Scientist: The target is a DUF3168 domain-containing protein from Delftia: MAQHMQQQILAAWRVDLVLAATLAGDSVRVEGRNAYPVSALPAIDISAADEGIEPLSGGRGGLATLHREFLVDVTSIATGEQAREQAMELHAQIEERMGPAAGGVLHGLLIAPPRLRGIRGQWDDAATQPIYIVRGMWLCRYLTAEGAPRGPASHP

The starting binder is this nanobody, numbered sequentially along its chain: EVQLVESGGGLVQPGGSLTLSCAASGSTISNYLLAWYRQAPGKKRELVAGISIFGSAGYMDSVKGRFTISRDNAKNSVYLQMNSLRAEDTAVYYCTAERYSVGSGDSELYWGQGTLVTVSS

This is the structural model for those sequences.
Amino acid sequence: MAQHMQQQILAAWRVDLVLAATLAGDSVRVEGRNAYPVSALPAIDISAADEGIEPLSGGRGGLATLHREFLVDVTSIATGEQAREQAMELHAQIEERMGPAAGGVLHGLLIAPPRLRGIRGQWDDAATQPIYIVRGMWLCRYLTAEGAPRGPASHP
Amino acid sequence: EVQLVESGGGLVQPGGSLTLSCAASGSTISNYLLAWYRQAPGKKRELVAGISIFGSAGYMDSVKGRFTISRDNAKNSVYLQMNSLRAEDTAVYYCTAERYSVGSGDSELYWGQGTLVTVSS
Repeated sequence: MAQHMQQQILAAWRVDLVLAATLAGDSVRVEGRNAYPVSALPAIDISAADEGIEPLSGGRGGLATLHREFLVDVTSIATGEQAREQAMELHAQIEERMGPAAGGVLHGLLIAPPRLRGIRGQWDDAATQPIYIVRGMWLCRYLTAEGAPRGPASHP
Repeated sequence: EVQLVESGGGLVQPGGSLTLSCAASGSTISNYLLAWYRQAPGKKRELVAGISIFGSAGYMDSVKGRFTISRDNAKNSVYLQMNSLRAEDTAVYYCTAERYSVGSGDSELYWGQGTLVTVSS
């Protein structure tokens, strides 16, 4: 049975960002539970945030098409003396790769290209090494039929 | 449990074409993201192409326009059509089936044993 569209979107982000060959190379994961080892940096972490849902259509006799506004955090992580510069460069590569003209696995799951809604940079105060993170918040819009969250739907 | 077996590799001249196939057994692949990786001798394994369960595909830059990934869920198979082959495409090619494991951060990932593609004159 297919996974929820959120899980498929997160996996598509990972695949597309690995294919992009950024500074992170293969160090791209979805919702990692432990800190990256320093040897894997610079790296990207992709995680789910909130999702808003709004019905687009659906009379009482029919199922609605649900418009879903899924927020995804795409976090660039770097260490070393140029940690902030490297994390910002990695974020710039992500922004360039995921821009409006981008094709790929993710594009086919969304009704429009993902849109960057904000970034926040900070030092990771809990780390034993100097680690800088840049968290990009991306809006991913997709449709599902009401009651069918495992597959995309078309506009009504 | 998914078992994956690749076929279609071989020797081909530059500019030639090959179609790689990957047949799955043990479970249907209809619920998995499918991909092709390759590894040339002495080099790191690299992701070549991926395709979602609904057919949306992505490619590494060096193969865009030359390679096409496709899936046939009825035949429980994934394919890689490789056109305009170059010496740099020489590698062992592996197919994979992947689904994300929520909560752990790990993916459920199955690999084939690989098929060799050699591009030389």

Colleague: All the complexes are computer models, and the binding outcomes drawn from them are predictions rather than measurements.

Scientist: The first trial is G50N+F54Y+Y59F+R99L. Binder Phe54 rests on target Gly151 and Pro152, binder Arg99 meets target Gln3 and hydrogen-bonds to Met1's backbone, and the other two make little contact. Would binding get stronger?

Colleague: No, it is predicted to weaken greatly. The variant has no reliable pose, so contacts cannot tell us which swap is responsible.

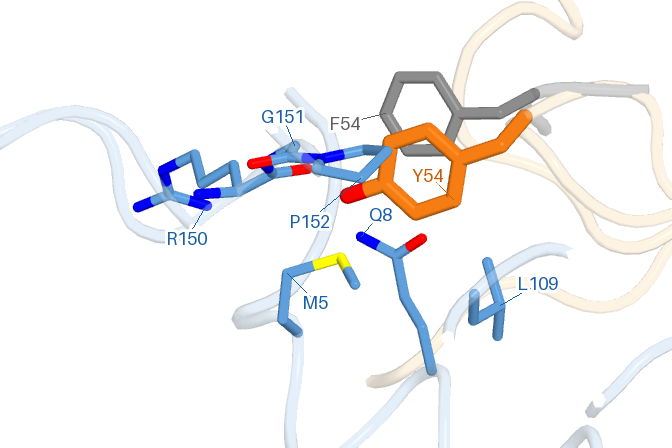
F54Y is overlaid on the earlier pose near target Gly151 and Pro152, with the old side chain gray, the new one orange and target residues blue. Throughout, dashed lines are the polar contacts of just the one model drawn; a bond that most other predictions lack is treated as absent in the text.

Scientist: Binder Ser52 grazes target Val105 and Leu109, and binder Glu98 forms a salt bridge with target Arg14. How does S52D+E98R rank against the start?

Colleague: Far below it in predicted binding, again without a dependable pose. The new arginine may repel target Arg14, and the aspartate may be poorly suited to its nonpolar neighbors.

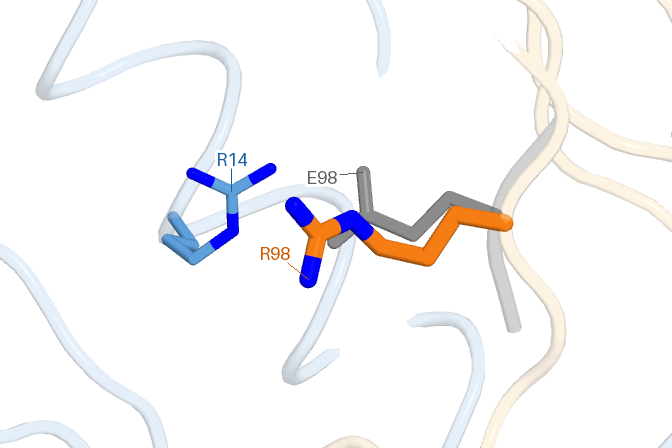
E98R is overlaid on the earlier pose beside target Arg14.

Scientist: Does E98Y alone, which gives up that salt bridge, compromise binding?

Colleague: No, it's a predicted improvement, and becomes the best design so far. Binder Tyr98 lies against Ala11, Arg14 and Val15 on a target helix, so covering that surface may outweigh the lost charge pair. Nearby, binder Gly103 gains a backbone hydrogen bond with target Val30, and binder Val102 shifts from target Gln7 to Arg33.

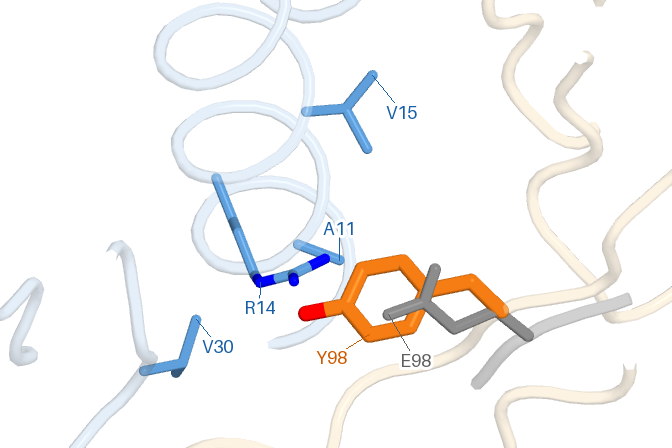
E98Y is shown with target Ala11, Arg14, Val15 and Val30.

Scientist: Binder Phe54 still rests on target Gly151 and Pro152, while binder Gly103 bonds backbone to backbone with target Val30 and Glu31. True or false: adding F54L+G103A weakens binding.

Colleague: True, the predicted loss is large. The leucine finds target Met5, Leu109 and Pro152, but the alanine has no stable contact. Those lost hydrogen bonds may need a backbone shape that glycine adopts more easily, though removing the aromatic ring could also matter.

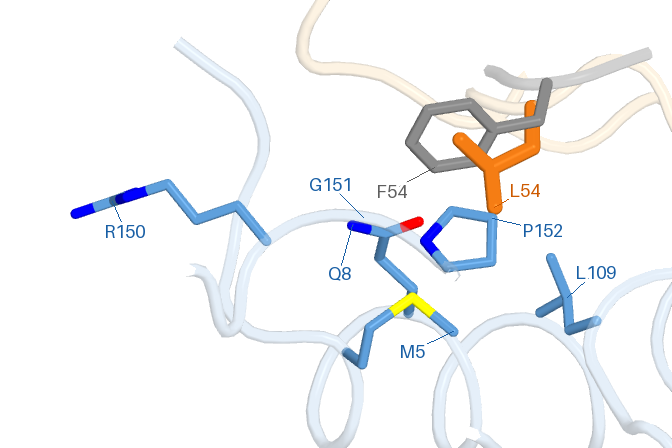
F54L is shown with target Met5, Leu109, Gly151 and Pro152.

Scientist: Binder Ala57 brushes target Gly104 and Val105, and binder Val102 leans on target Arg33. With A57T+V102A, would binding get stronger?

Colleague: Yes, it is predicted to, and both swaps join E98Y in the best design so far. The threonine makes the same faint contacts as before, and the new alanine only skims target Val30 and Glu31. The contacts don't explain the gain.

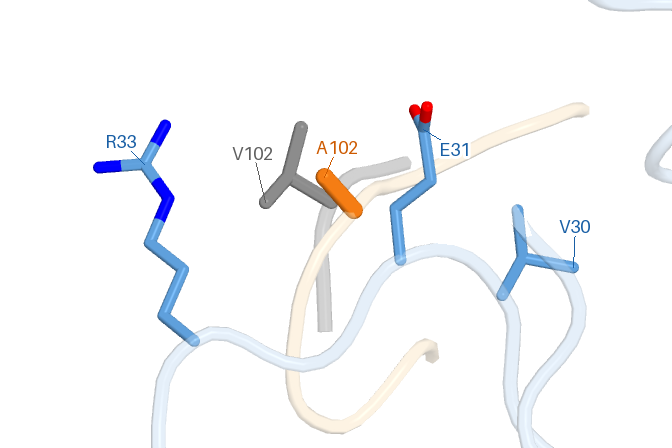
V102A is shown with target Val30, Glu31 and Arg33.

Scientist: Next is N31Y+S52N+S56M+R99N. Binder Asn31, Ser56 and Arg99 hydrogen-bond to the target backbone at Ala2, Val105 and Met1, respectively, while binder Ser52 makes only light contact. Where does it rank?

Colleague: Far below the best design so far, by prediction. Binder Asn52 gains a hydrogen bond to target Val105's backbone, but the other three bonds disappear, although the tyrosine still covers target Met1 and Ala2 and the methionine meets Gly108. Those losses probably outweigh the gain.

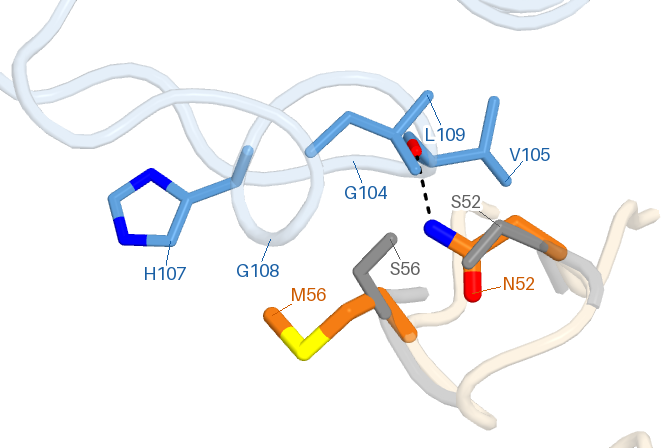
S56M and S52N are shown with target Gly104, Val105, Gly108 and Leu109.

Scientist: Binder Asn31 and Arg99 together hold the target's N-terminal Met1, Ala2 and Gln3. Does N31G+R99S compromise binding?

Colleague: Yes, severely, in the prediction. The glycine hardly reaches target Ala2, the serine hardly reaches Gln3, and both hydrogen bonds are gone. These small residues seem too short to hold the end of the target chain.

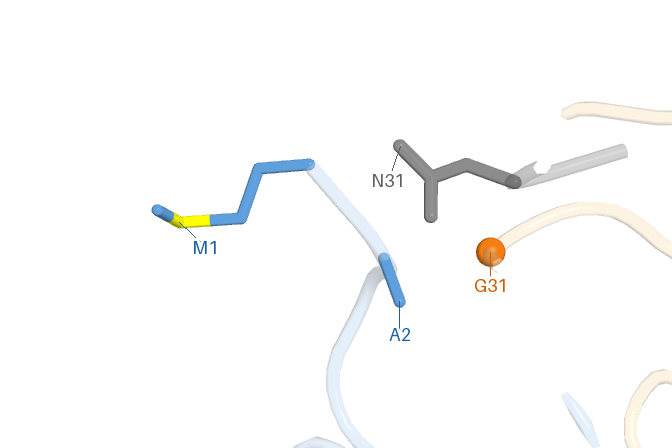
N31G is shown with target Met1 and Ala2.

Scientist: Binder Phe54 now sits among target Gln8, Leu109, Gly151 and Pro152, and binder Ser56 bonds to target Val105 and touches Gly108. True or false: F54L+S56G makes a weaker binder.

Colleague: True, it is expected to be weaker. The leucine contacts target Gly108, Leu109 and Pro152, while the glycine loses the hydrogen bond. Either the missing hydroxyl or the loss of the broad, flat ring could account for it.

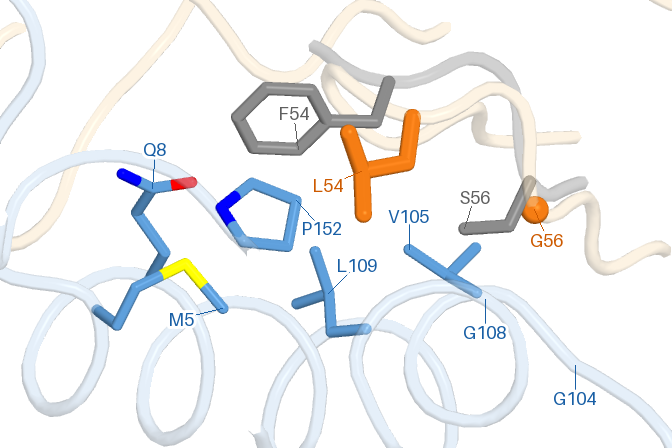
F54L and S56G are shown with target Gln8, Val105, Gly108, Leu109 and Pro152.

Scientist: Binder Arg99 holds target Met1 and Gln3. Its neighbor Tyr100 nestles against target Gln7, Leu10 and Val30 and hydrogen-bonds to Gln3 and Glu31. Would R99D+Y100W strengthen binding?

Colleague: No, predicted binding falls sharply. The aspartate loses the bond to target Met1. The tryptophan keeps its backbone bond to target Gln3 and touches Ala11 and Val30, but both it and binder Gly103 lack their former bonds to target Glu31. A bulkier ring without a hydroxyl may fit poorly, though the two swaps cannot be separated.

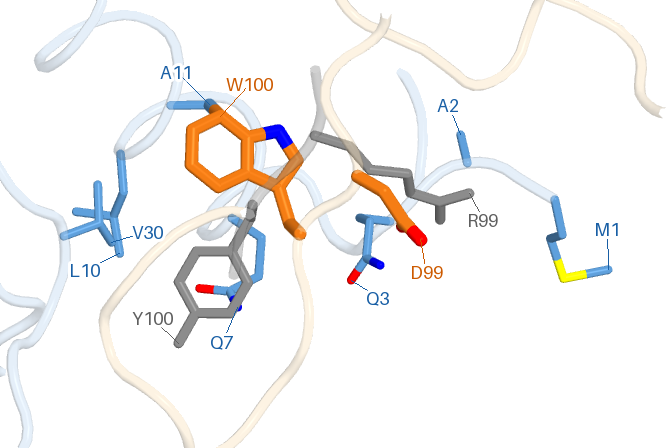
Y100W and R99D are shown with target Met1, Gln3, Gln7, Leu10, Ala11 and Val30.

Scientist: Binder Ala102 skims target Val30 and Glu31, where binder Gly103 makes its backbone bonds. How should A102H+G103Y be ranked?

Colleague: Far below the best design so far in computed binding. Both new rings make only glancing contact, and those backbone bonds vanish. As with G103A, this suggests the loop needs glycine to lie close to the target.

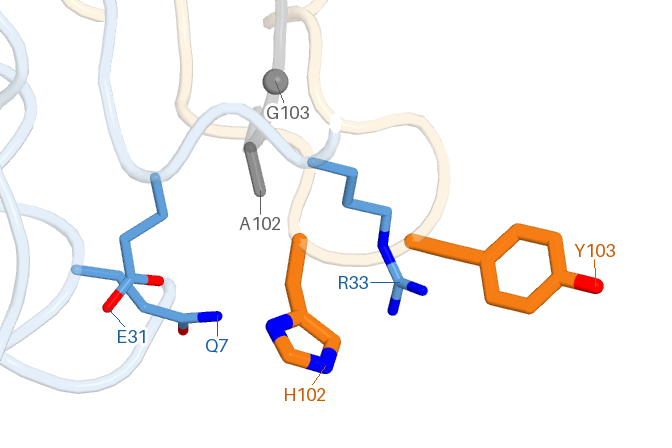
G103Y and A102H are shown near target Gln7, Glu31 and Arg33, with the old binder overlaid on the new pose.

Scientist: Binder Asn31 touches target Met1 and bonds to Ala2, and binder Ser52 grazes target Val105 and Leu109. Does N31V+S52V compromise binding?

Colleague: No, it is predicted to roughly match the best design so far, and is not kept. Binder Val31 retains the packing without the hydrogen bond, while binder Val52 presses more closely on target Val105 and Leu109. A nonpolar gain may offset a polar loss.

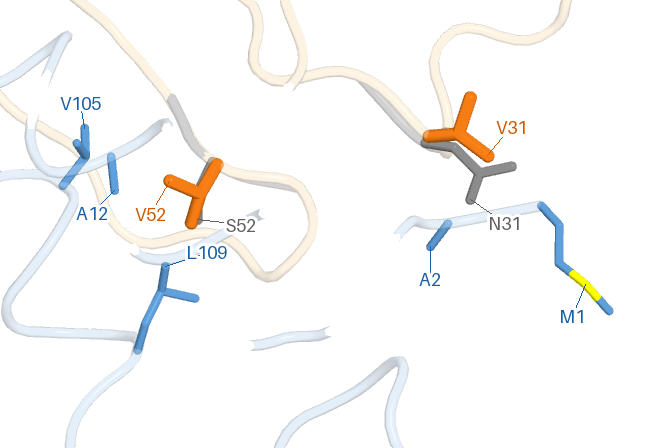
N31V and S52V are shown with target Met1, Ala2, Val105 and Leu109.

Scientist: Binder Leu33 touches target Val15, and binder Tyr98 touches target Ala11 and Val15. The binder's Ser52 makes light contact, and its Asp106 nothing lasting. True or false: L33I+S52N+Y98E+D106G weakens binding.

Colleague: False, it is predicted to bind more strongly, and all four swaps carry forward. The isoleucine spans target Ala11, Ala12, Val15 and Val105. The asparagine bonds to target Val105's backbone as binder Ser56 lets go, the glutamate restores the salt bridge with target Arg14, and the glycine brushes target Val30.

The binder's framework joins in too, with Tyr37 hydrogen-bonding to target Arg14 and Arg45 pairing with target Asp26. Broader packing plus these polar links may explain the gain, but no single swap can take the credit.

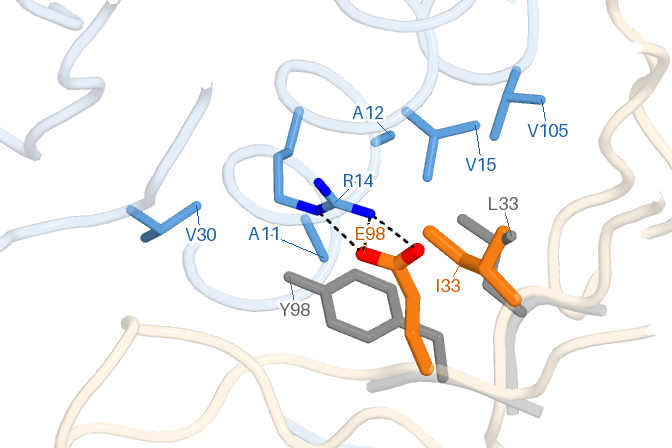
L33I and Y98E are shown with target Ala11, Ala12, Arg14, Val15 and Val105.

Scientist: Binder Asn52 now bonds to target Val105, while the binder's Ile53, Tyr59 and Gly106 only brush the target. If it carried N52D+I53A+Y59P+G106Y, would binding get stronger?

Colleague: No, it is expected to be much weaker. The aspartate loses the hydrogen bond, and the others add no firm contact. Aspartate lacks asparagine's donor group and puts charge beside nonpolar residues, a plausible cost. Proline might also distort the binder's backbone.

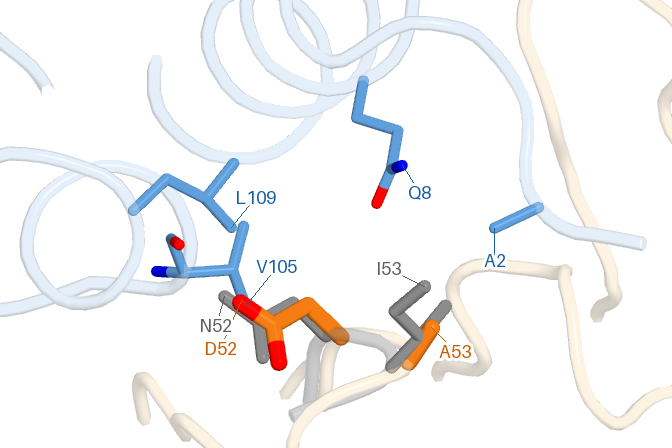
N52D and I53A are shown with target Ala2, Gln8, Val105 and Leu109.

Scientist: N52R+S56Y+Y100L+G106L replaces that same asparagine, two lightly touching residues, and the tyrosine seated on target Gln7, Leu10, Val30 and Glu31. Where does it rank?

Colleague: The prediction puts it far below the best design so far, with no trustworthy pose. Crowding near target Val105 and losing the tyrosine's contacts are both possible causes.

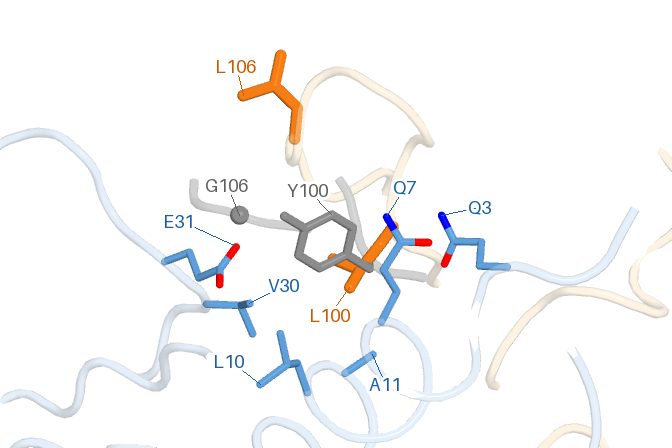
Y100L and G106L are overlaid on the earlier pose near target Gln7, Leu10, Val30 and Glu31.

Scientist: The binder's own Leu109 has no consistent contact with the target. Does L109D compromise binding?

Colleague: No, predicted binding stays about level, and the swap is left out. The aspartate forms a salt bridge with target Arg14. That arginine already has binder Glu98 as a partner, so a second acid may gain little more than it pays to shed water.

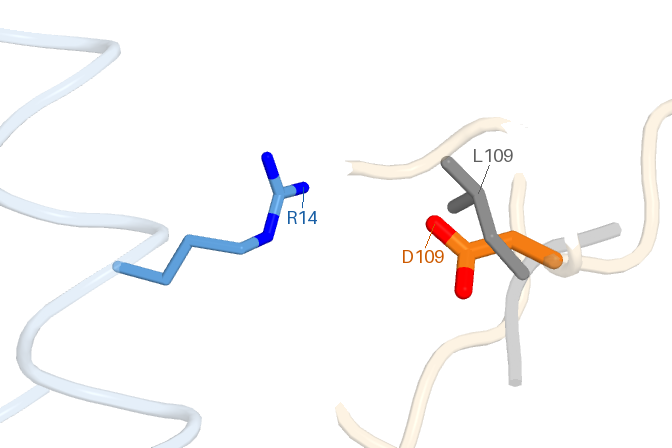
L109D is shown with target Arg14.

Scientist: True or false: N52K alone, replacing the asparagine that lies against target Val105 and bonds to its backbone, weakens binding.

Colleague: True, the predicted drop is large, and no convincing pose emerges. This trial isolates binder position 52, where a long, charged side chain probably cannot fit beside target Val105 and Leu109.

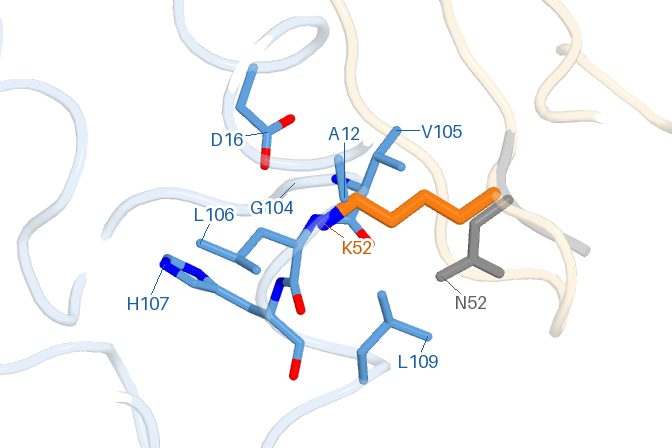
N52K is overlaid on the earlier pose near target Ala12, Asp16, Val105 and Leu109.

Scientist: Which design is best overall?

Colleague: The one carrying L33I+S52N+A57T+V102A+D106G, with Glu98 restored. It has a confidently modeled interface and is predicted to bind far better than the start: EVQLVESGGGLVQPGGSLTLSCAASGSTISNYILAWYRQAPGKKRELVAGINIFGSTGYMDSVKGRFTISRDNAKNSVYLQMNSLRAEDTAVYYCTAERYSAGSGGSELYWGQGTLVTVSS

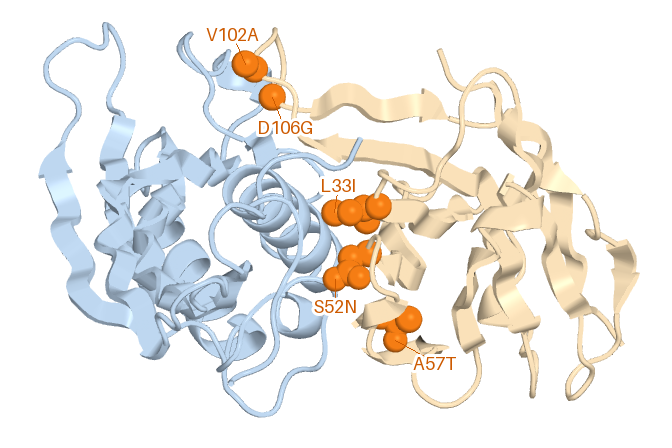
The final complex shows the target in pale blue and the binder in pale orange, with side chains that differ from the start as orange spheres.

Scientist: What does this target want from a binder?

Colleague: The predictions favor a branched nonpolar residue, isoleucine, at binder position 33, against target Ala11, Ala12, Val15 and Val105. Binder position 52 suits a compact, neutral side chain, with asparagine able to bond to the target backbone. Binder position 98 can meet target Arg14 through either tyrosine packing or a glutamate salt bridge, with framework Tyr37 and Arg45 adding polar contacts in the best design.

They also favor keeping the binder's aromatic Phe54 against target Leu109 and Pro152, its Tyr100 against target Val30 and Glu31, and its Asn31 and Arg99 at the target's N-terminus, though valine appears tolerable in place of that asparagine.

They disfavor charge at binder position 52 and replacing the binder's Phe54, Arg99, Tyr100 or Gly103. Every such variant is predicted to bind worse, although only N52K appears as a lone swap.